# Interface changes in an antibody Fv against an Agrobacterium vitis DUF1376 protein

The target is a DUF1376 domain-containing protein from Agrobacterium vitis.

Target sequence: MSKRLAYHRRYHAEALEGFRGLTLEQRGAYQTILDLIYDNGGPLEYRERWLAGQLNCSVRKARSLVTDLVELGKLYVSDDHMIANRRADIELLDARAVYDATSRAAAEREERKRATKHTDFAPAGRHRKN

Starting Fv, numbered sequentially along each chain: VH: QVQLVQSGAEVKKPGSSVKVSCKASGYTFAFGIVHWVRQAPGQGLEWMGEIFPVKGRTDYNQRFKGRVTITADESTSTAYMELSSLRSEDTAVYYCARTIPGVYNNFDIWGQGTLVTVSS VL: DIVMTQTPLSLSVTPGQPASISCRSSQSLLNDYGIELLHWYLQKPGQSPQLLIYEASNRASGVPDRFSGSGSGTDFTLKISRVEAEDVGVYYCMQTLQYPYTFGQGTKLEIK

Predicted starting complex, target first:
Amino acid sequence: MSKRLAYHRRYHAEALEGFRGLTLEQRGAYQTILDLIYDNGGPLEYRERWLAGQLNCSVRKARSLVTDLVELGKLYVSDDHMIANRRADIELLDARAVYDATSRAAAEREERKRATKHTDFAPAGRHRKN
Amino acid sequence: QVQLVQSGAEVKKPGSSVKVSCKASGYTFAFGIVHWVRQAPGQGLEWMGEIFPVKGRTDYNQRFKGRVTITADESTSTAYMELSSLRSEDTAVYYCARTIPGVYNNFDIWGQGTLVTVSS
Amino acid sequence: DIVMTQTPLSLSVTPGQPASISCRSSQSLLNDYGIELLHWYLQKPGQSPQLLIYEASNRASGVPDRFSGSGSGTDFTLKISRVEAEDVGVYYCMQTLQYPYTFGQGTKLEIK
């Protein structure tokens, strides 16, 4: 799927829940990567130097932030080697379904869709050592 | 096609060590967590520990305190579990399994298992 | 350690009939995000375990819809609406809330 998603509904309580347990830098990286995924219309090819530029940090810092976010279950690397997010996958599929339906209903030209809906994030089930 | 392929069965004497390998294919090995789970004959499943290869971070079940070492080699996409000071009670099938953090599938792919027999 | 207790330990079912397996944990498996970190596996005879249900109620890819999971907190249930011959094996629950990860003792399902 390659259709960019320019905006989506964002519920503040859900977003704050998604940030729980993240450091300030991790939150910044997480939100930036989510926006990159939505703007791309799908998962991102994992390119460390490019991502470091997007995060405005060193390559070492970008690698550390990505690996932390993967370990915490906020991001994943798909079987085809792309950086992705479970909620973003769902939001992008929902946006594509609306786009396809709108295109088929071109004869009904006046109906425009509201913003796509959200789903909650789920961690991968990992916990830090005690 | 995601696969975990383990090394073959081993027969060991008490007091020795065994190292079982788990070769991964079909996914980005560095970013998948590899777990080791054992099953004694006729018994249930026991989690031994895990490794996150990109960070080299390991976590172990303290029941095995100091006897288990889990490592990973990213260049060959292979995880290893070494169990030392073997006892007859360590006779079991040893499995590797993976988790992709963030996809909410825990232990979604398992290796075929490696029988380790410890006998005098 | 979180203790996982399965009941029954053995179950014999006529083909086409339902089956139900209970898993009880010694503490709540609900994480800070409202997700139940409880998963179900089937180990068919001579095979490795395979994931059936993750996070209490979600079917893994390729798992038939006759399998369903439910429950919350400390009490979880796996149901098979119509048992088939290929469902024979040992069913395990597992928690991933905290280290060490722990399994129930298993429930052996047999066909009458």

All structures and binding outcomes here are computed, and none has been tested by experiment.

## The first and second CDRs and their neighbors

The first variant combines heavy Thr28→Ser with light Asp32→Tyr. The threonine rests against target Val77 and hydrogen-bonds to target His81, while the aspartate grazes target Glu17 and Arg20. Predicted binding after these changes remains comparable, and the starting design stays the running best. Heavy Ser28 keeps the hydrogen bond and trades the packing for a bond to the backbone of target Ser78. Light Tyr32 lies against target Arg20 and hydrogen-bonds to it, but these new contacts bring no net gain.

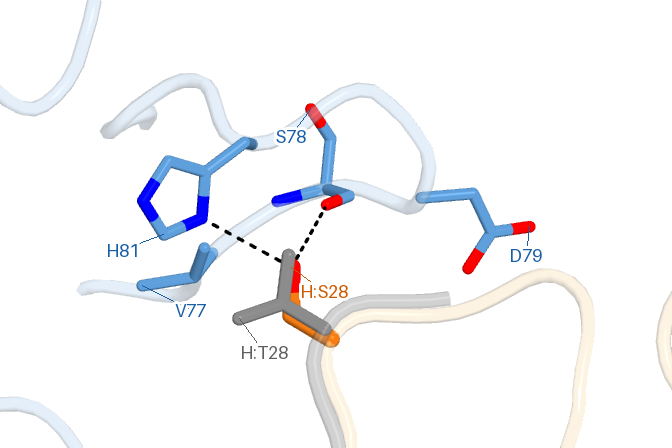
Heavy Thr28→Ser beside target Val77, Ser78, Asp79 and His81, with the old side chain gray, the new one orange and target residues blue. Here and below, any dashes link polar atoms that lie close in one sampled model; the text follows the consensus of the predictions, so the two can differ.

Heavy Lys55→Glu comes with heavy Tyr104→Ile. The lysine leans on target Thr67 and forms salt bridges with target Asp68 and Glu71; the tyrosine has no stable partner. Introduce this pair and the result is a steep decline in predicted binding. The variant cannot be placed reliably on the target. Repulsion between the new glutamate and the two acidic residues is a likely cause, although neither change is tested alone.

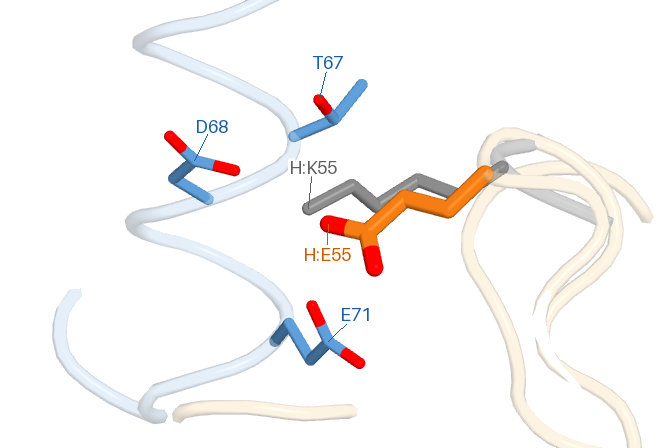
Heavy Lys55→Glu, superposed on the earlier pose, with target Thr67, Asp68 and Glu71.

The next variant carries heavy Thr28→Asn, Ile33→Thr, Val54→Ser and Tyr104→Gln. Heavy Thr28 contacts target Val77 and His81, heavy Val54 sits against target Thr67, and the other two make no lasting contact. The result is likely a better binder than the running best, and all four changes are carried forward. Heavy Asn28 retains target Val77 without the histidine bond, and heavy Thr33 remains unengaged. Heavy Ser54 only brushes target Thr67, as heavy Gln104 does target Leu72 and Gly73. The pose shifts: heavy Pro101 moves from target Val70 to Tyr76, which heavy Ile100 and Val103 release. The gain may come from this reseating, but no single change can be credited.

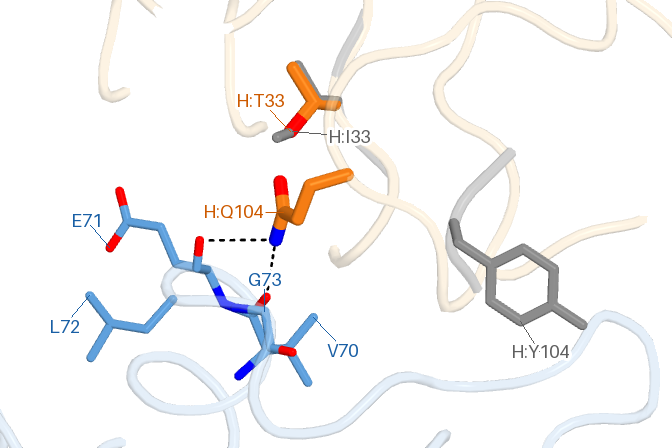
Heavy Tyr104→Gln and Ile33→Thr near target Val70, Glu71, Leu72 and Gly73, with the earlier binder superposed on the variant's pose.

## The nonpolar patch around target Val70

Heavy Phe52→Gln and Pro101→Leu replace a ring lying on target Val70 and Glu71 and a proline touching target Tyr76. With both in place, the binder is predicted to fall far short of the running best. No dependable pose emerges. Glutamine probably covers the target's helix less well than phenylalanine, and losing proline may also loosen CDR-H3.

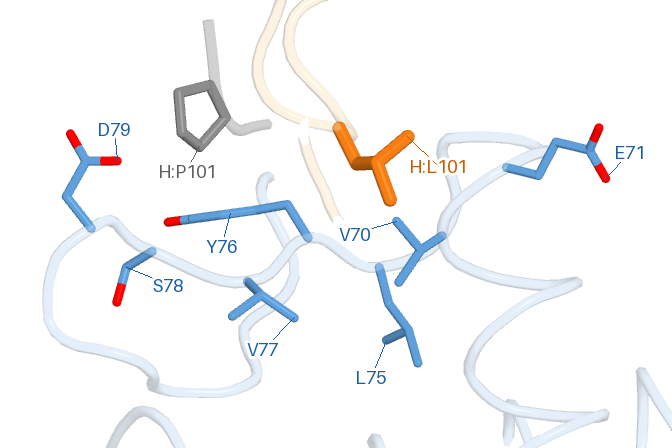
Heavy Pro101→Leu, superposed on the earlier pose, near target Val70, Glu71 and Leu75 through Asp79.

Heavy Phe31→Asp, Phe52→Tyr and Gln104→Met are joined by light Asp32→Arg. Heavy Phe31 nestles among target Tyr46, Val66, Thr67, Val70 and Val77, and heavy Phe52 covers target Val70 and Glu71. The glutamine skims target Leu72 and Gly73, and light Asp32 skims target Glu17. Introducing these changes sharply lowers predicted affinity and leaves the binding geometry unresolved. Burying a carboxylate in a largely nonpolar patch is a plausible cause, though the other changes may contribute.

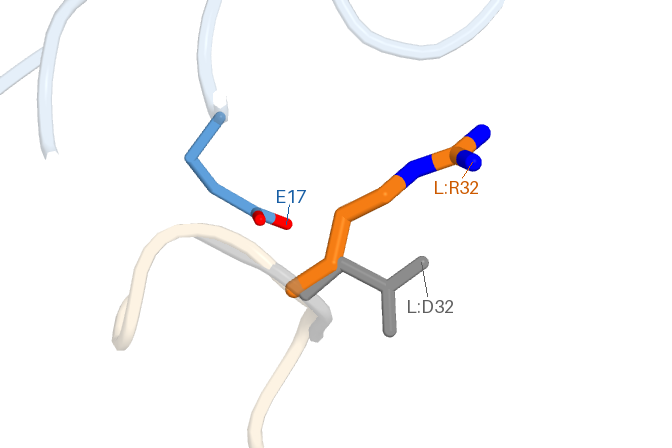
Light Asp32→Arg, superposed on the earlier pose, with target Glu17.

Heavy Phe31→Tyr alters the same nestled ring, while heavy Lys55→Glu replaces the partner of target Thr67, Asp68 and Glu71. Modeled binding after these changes deteriorates severely, with no trustworthy placement. The charge reversal could again suffice as an explanation, so little can be concluded about tyrosine itself.

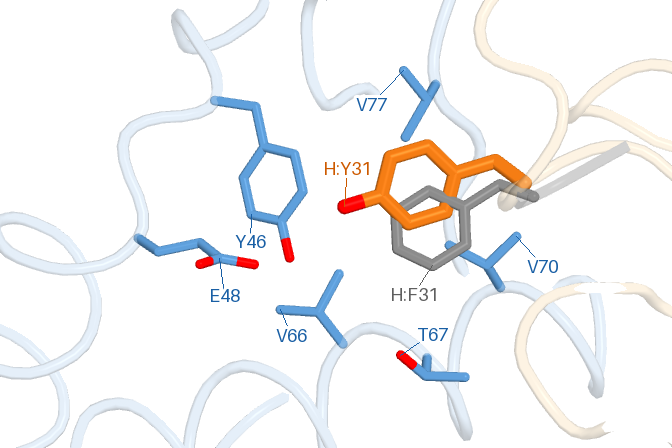
Heavy Phe31→Tyr, superposed on the earlier pose, among target Tyr46, Glu48, Val66, Thr67, Val70 and Val77.

Heavy Phe31→Leu also alters the ring in the nonpolar patch, and heavy Ser54→Ala replaces a residue just reaching target Thr67. Introduce these two and the result is an improvement in predicted binding, making this the running best. Heavy Leu31 keeps target Tyr46, Thr67, Val70 and Val77 but not Val66, and heavy Ala54 still grazes target Thr67. As the pose shifts, heavy Pro101 returns from target Tyr76 to Val70, heavy Val103 regains target Tyr76, and heavy Arg57 keeps only its salt bridge to target Glu71. A smaller hydrophobic side chain may let the loops settle better, although the alanine could share the credit.

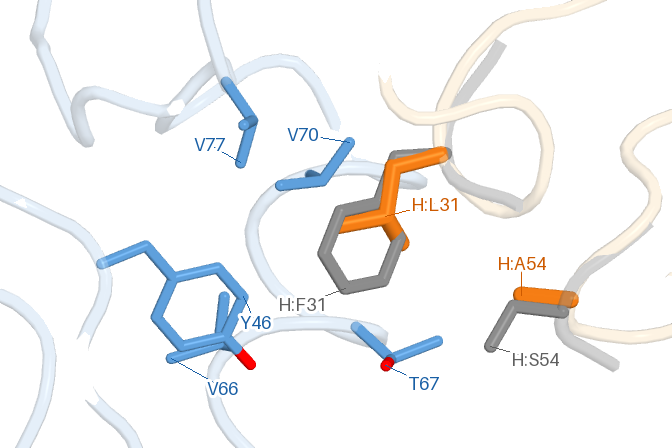
Heavy Phe31→Leu and Ser54→Ala with target Tyr46, Val66, Thr67, Val70 and Val77.

Heavy Leu31→Trp enlarges the residue in that patch, and heavy Arg98→His replaces the salt-bridge partner of target Asp79. This is likely a much poorer binder than the running best. Its contacts cannot be assigned with confidence. The indole may be too bulky, and histidine, shorter and mostly neutral, is unlikely to sustain the salt bridge.

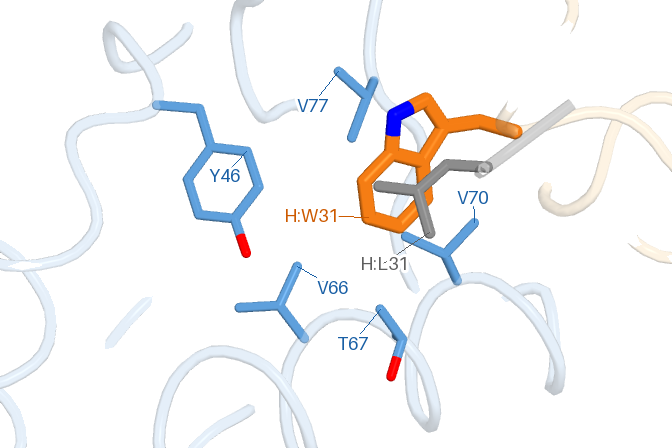
Heavy Leu31→Trp with target Tyr46, Val66, Thr67, Val70 and Val77.

## CDR-H3 and the target's strands

Heavy Ala30→Arg, Lys55→Asn, Pro101→Asp and Gly102→Pro come together. The alanine has no regular contact, the lysine engages target Thr67, Asp68 and Glu71, heavy Pro101 meets target Val70, and the glycine lightly touches target Gly73, Tyr76 and Arg86. With these in place, the binder is expected to underperform the running best by a wide margin. It finds no well-defined pose. Lost salt bridges, a charge beside valine and a constrained CDR-H3 backbone are all possible reasons.

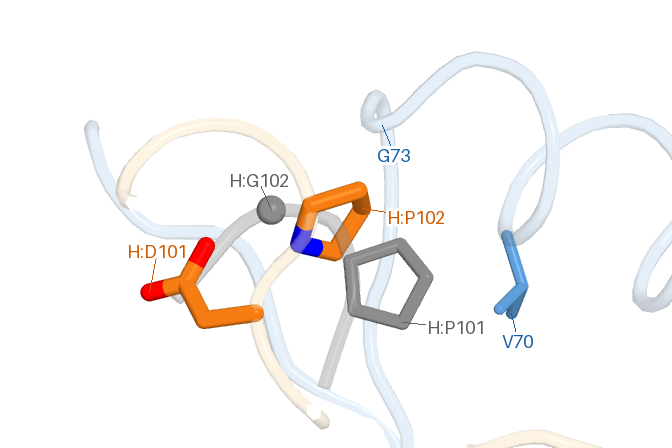
Heavy Gly102→Pro and Pro101→Asp, superposed on the earlier pose, with target Val70 and Gly73.

Heavy Gly102→Ala is paired with light Tyr33→Asp. The glycine skims target Gly73, Tyr76 and Arg86, and the tyrosine hydrogen-bonds to target Lys74. Introducing the pair raises predicted affinity, and both changes enter the running best. Heavy Ala102 now presses on target Tyr76, whereas light Asp33 has no consistent partner. Heavy Tyr27, Pro101 and Val103 lose their packing against target Asp79, Val70 and Tyr76, respectively. A methyl group against the aromatic ring may outweigh these losses, but its effect is not separated from the light-chain change.

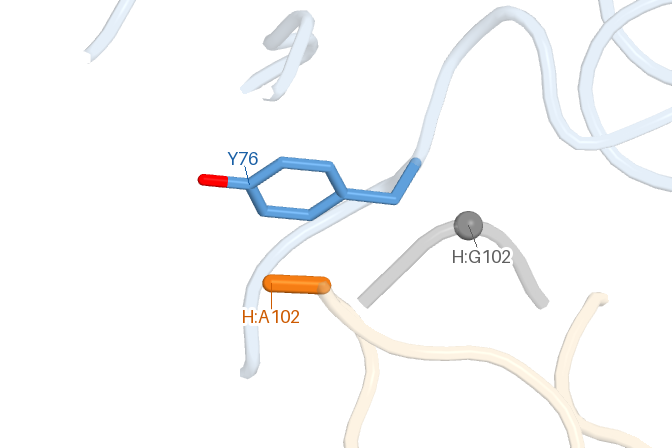
Heavy Gly102→Ala beside target Tyr76, with the earlier binder superposed on the variant's pose.

Heavy Tyr27→Arg and Val103→Gln replace residues in marginal contact with target Asp79 and Arg86, respectively. Computed binding after these changes deteriorates. Heavy Arg27 lies against target His81, heavy Gln103 still only grazes target Arg86, and heavy Asn28 gains hydrogen bonds to target His81 and the target Ser78 backbone. These contacts do not explain the decline.

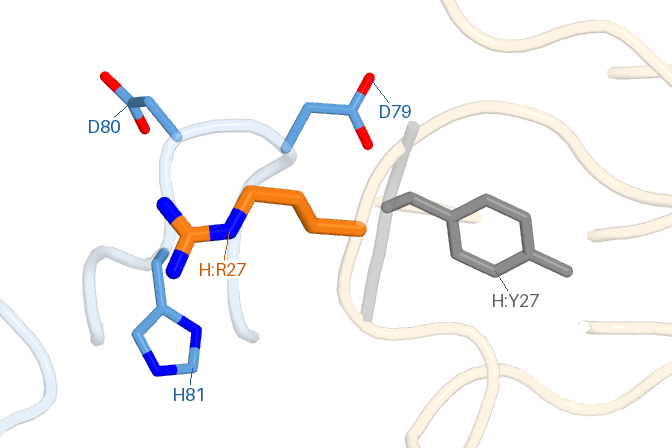
Heavy Tyr27→Arg with target Asp79, Asp80 and His81.

Heavy Ala102→Trp and light Glu55→Asp alter the residue resting on target Tyr76 and the salt-bridge partner of target Arg86. Introduce both and the result is a decline in predicted binding. Heavy Trp102 still meets target Tyr76 and adds a backbone hydrogen bond to target Arg86, but light Asp55 scarcely reaches that arginine. Shortening the acid probably costs the salt bridge, though the tryptophan's bulk may also matter.

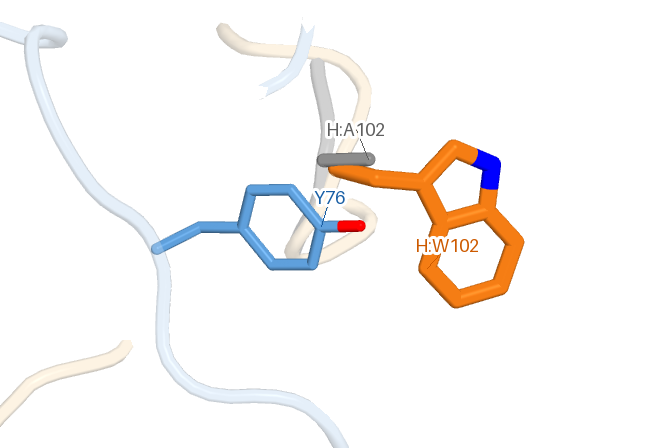
Heavy Ala102→Trp beside target Tyr76.

## The target's acidic helix face and Asp79 loop

Heavy Gly26→Lys and Lys55→Pro replace a glycine at the fringe of target Asp79 and the lysine spanning target Thr67, Asp68 and Glu71. The variant is likely a far poorer binder than the running best, and its placement is uncertain. Proline cannot form the salt bridges and may distort CDR-H2; the added lysine's role is unknown.

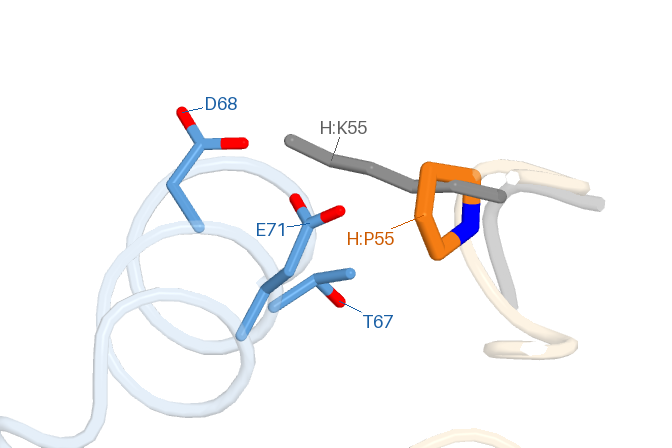
Heavy Lys55→Pro, superposed on the earlier pose, with target Thr67, Asp68 and Glu71.

Heavy Tyr27→Gly, Leu31→Ala, Arg57→Lys and Val103→Thr are combined. The leucine contacts target Thr67, Val70 and Val77, the arginine pairs with target Glu71, and the tyrosine and valine brush target Asp79 and Arg86, respectively. With these in place, the binder is predicted to underperform the running best greatly. Heavy Ala31 retains only target Val77, and heavy Lys57 loses the salt bridge. Heavy Gly27 and Thr103 make only slight contact, while heavy Asn28 gains packing against target Val77. Reduced nonpolar coverage and the missing charge pair probably account for much of the loss.

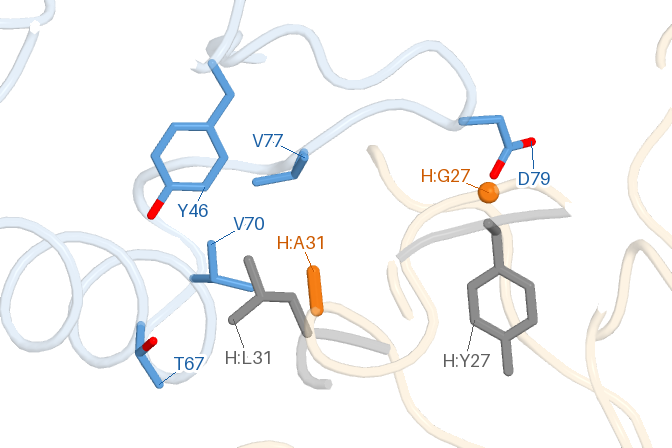
Heavy Leu31→Ala and Tyr27→Gly with target Tyr46, Thr67, Val70, Val77 and Asp79.

## The whole interface

The best design overall carries heavy Thr28→Asn, Phe31→Leu, Ile33→Thr, Val54→Ala, Gly102→Ala and Tyr104→Gln, plus light Tyr33→Asp. It is predicted to bind far better than the starting Fv, and its interface is modeled with confidence.

Its sequence is: VH: QVQLVQSGAEVKKPGSSVKVSCKASGYNFALGTVHWVRQAPGQGLEWMGEIFPAKGRTDYNQRFKGRVTITADESTSTAYMELSSLRSEDTAVYYCARTIPAVQNNFDIWGQGTLVTVSS VL: DIVMTQTPLSLSVTPGQPASISCRSSQSLLNDDGIELLHWYLQKPGQSPQLLIYEASNRASGVPDRFSGSGSGTDFTLKISRVEAEDVGVYYCMQTLQYPYTFGQGTKLEIK

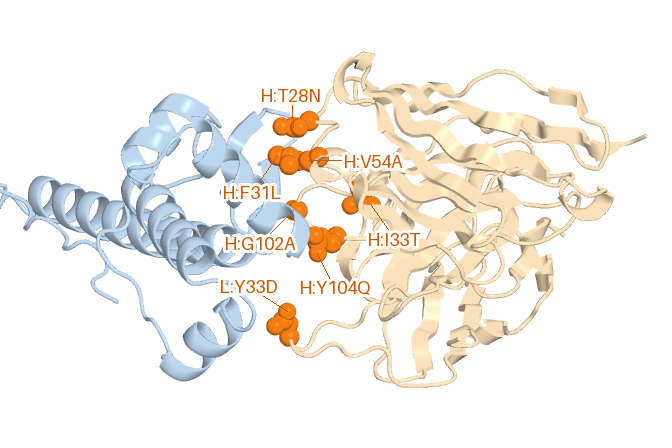
The final complex, with the target pale blue, the binder pale orange and side chains that differ from the start as orange spheres.

The predictions favor compact nonpolar contacts flanked by complementary charges. A medium-sized hydrophobic residue, heavy Leu31, covers target Thr67, Val70 and Val77, alongside the aromatic heavy Phe52. The small heavy Ala102 meets target Tyr76, while heavy Gln104 and Val2 rest against target Gly73 and Asp79. The favored charge pairs are heavy Lys55 with target Asp68 and Glu71, heavy Arg57 with target Glu71, heavy Arg98 with target Asp79, and light Glu55 with target Arg86.

Because the changes come in groups, preferences at single positions remain inferences. The predictions most consistently disfavor replacing heavy Lys55. They also argue against shortening the other salt-bridge partners, even with the charge preserved, and against an acidic, tiny or very bulky side chain at heavy position 31. Extra hydrogen bonds at the rim are not enough to ensure better predicted binding.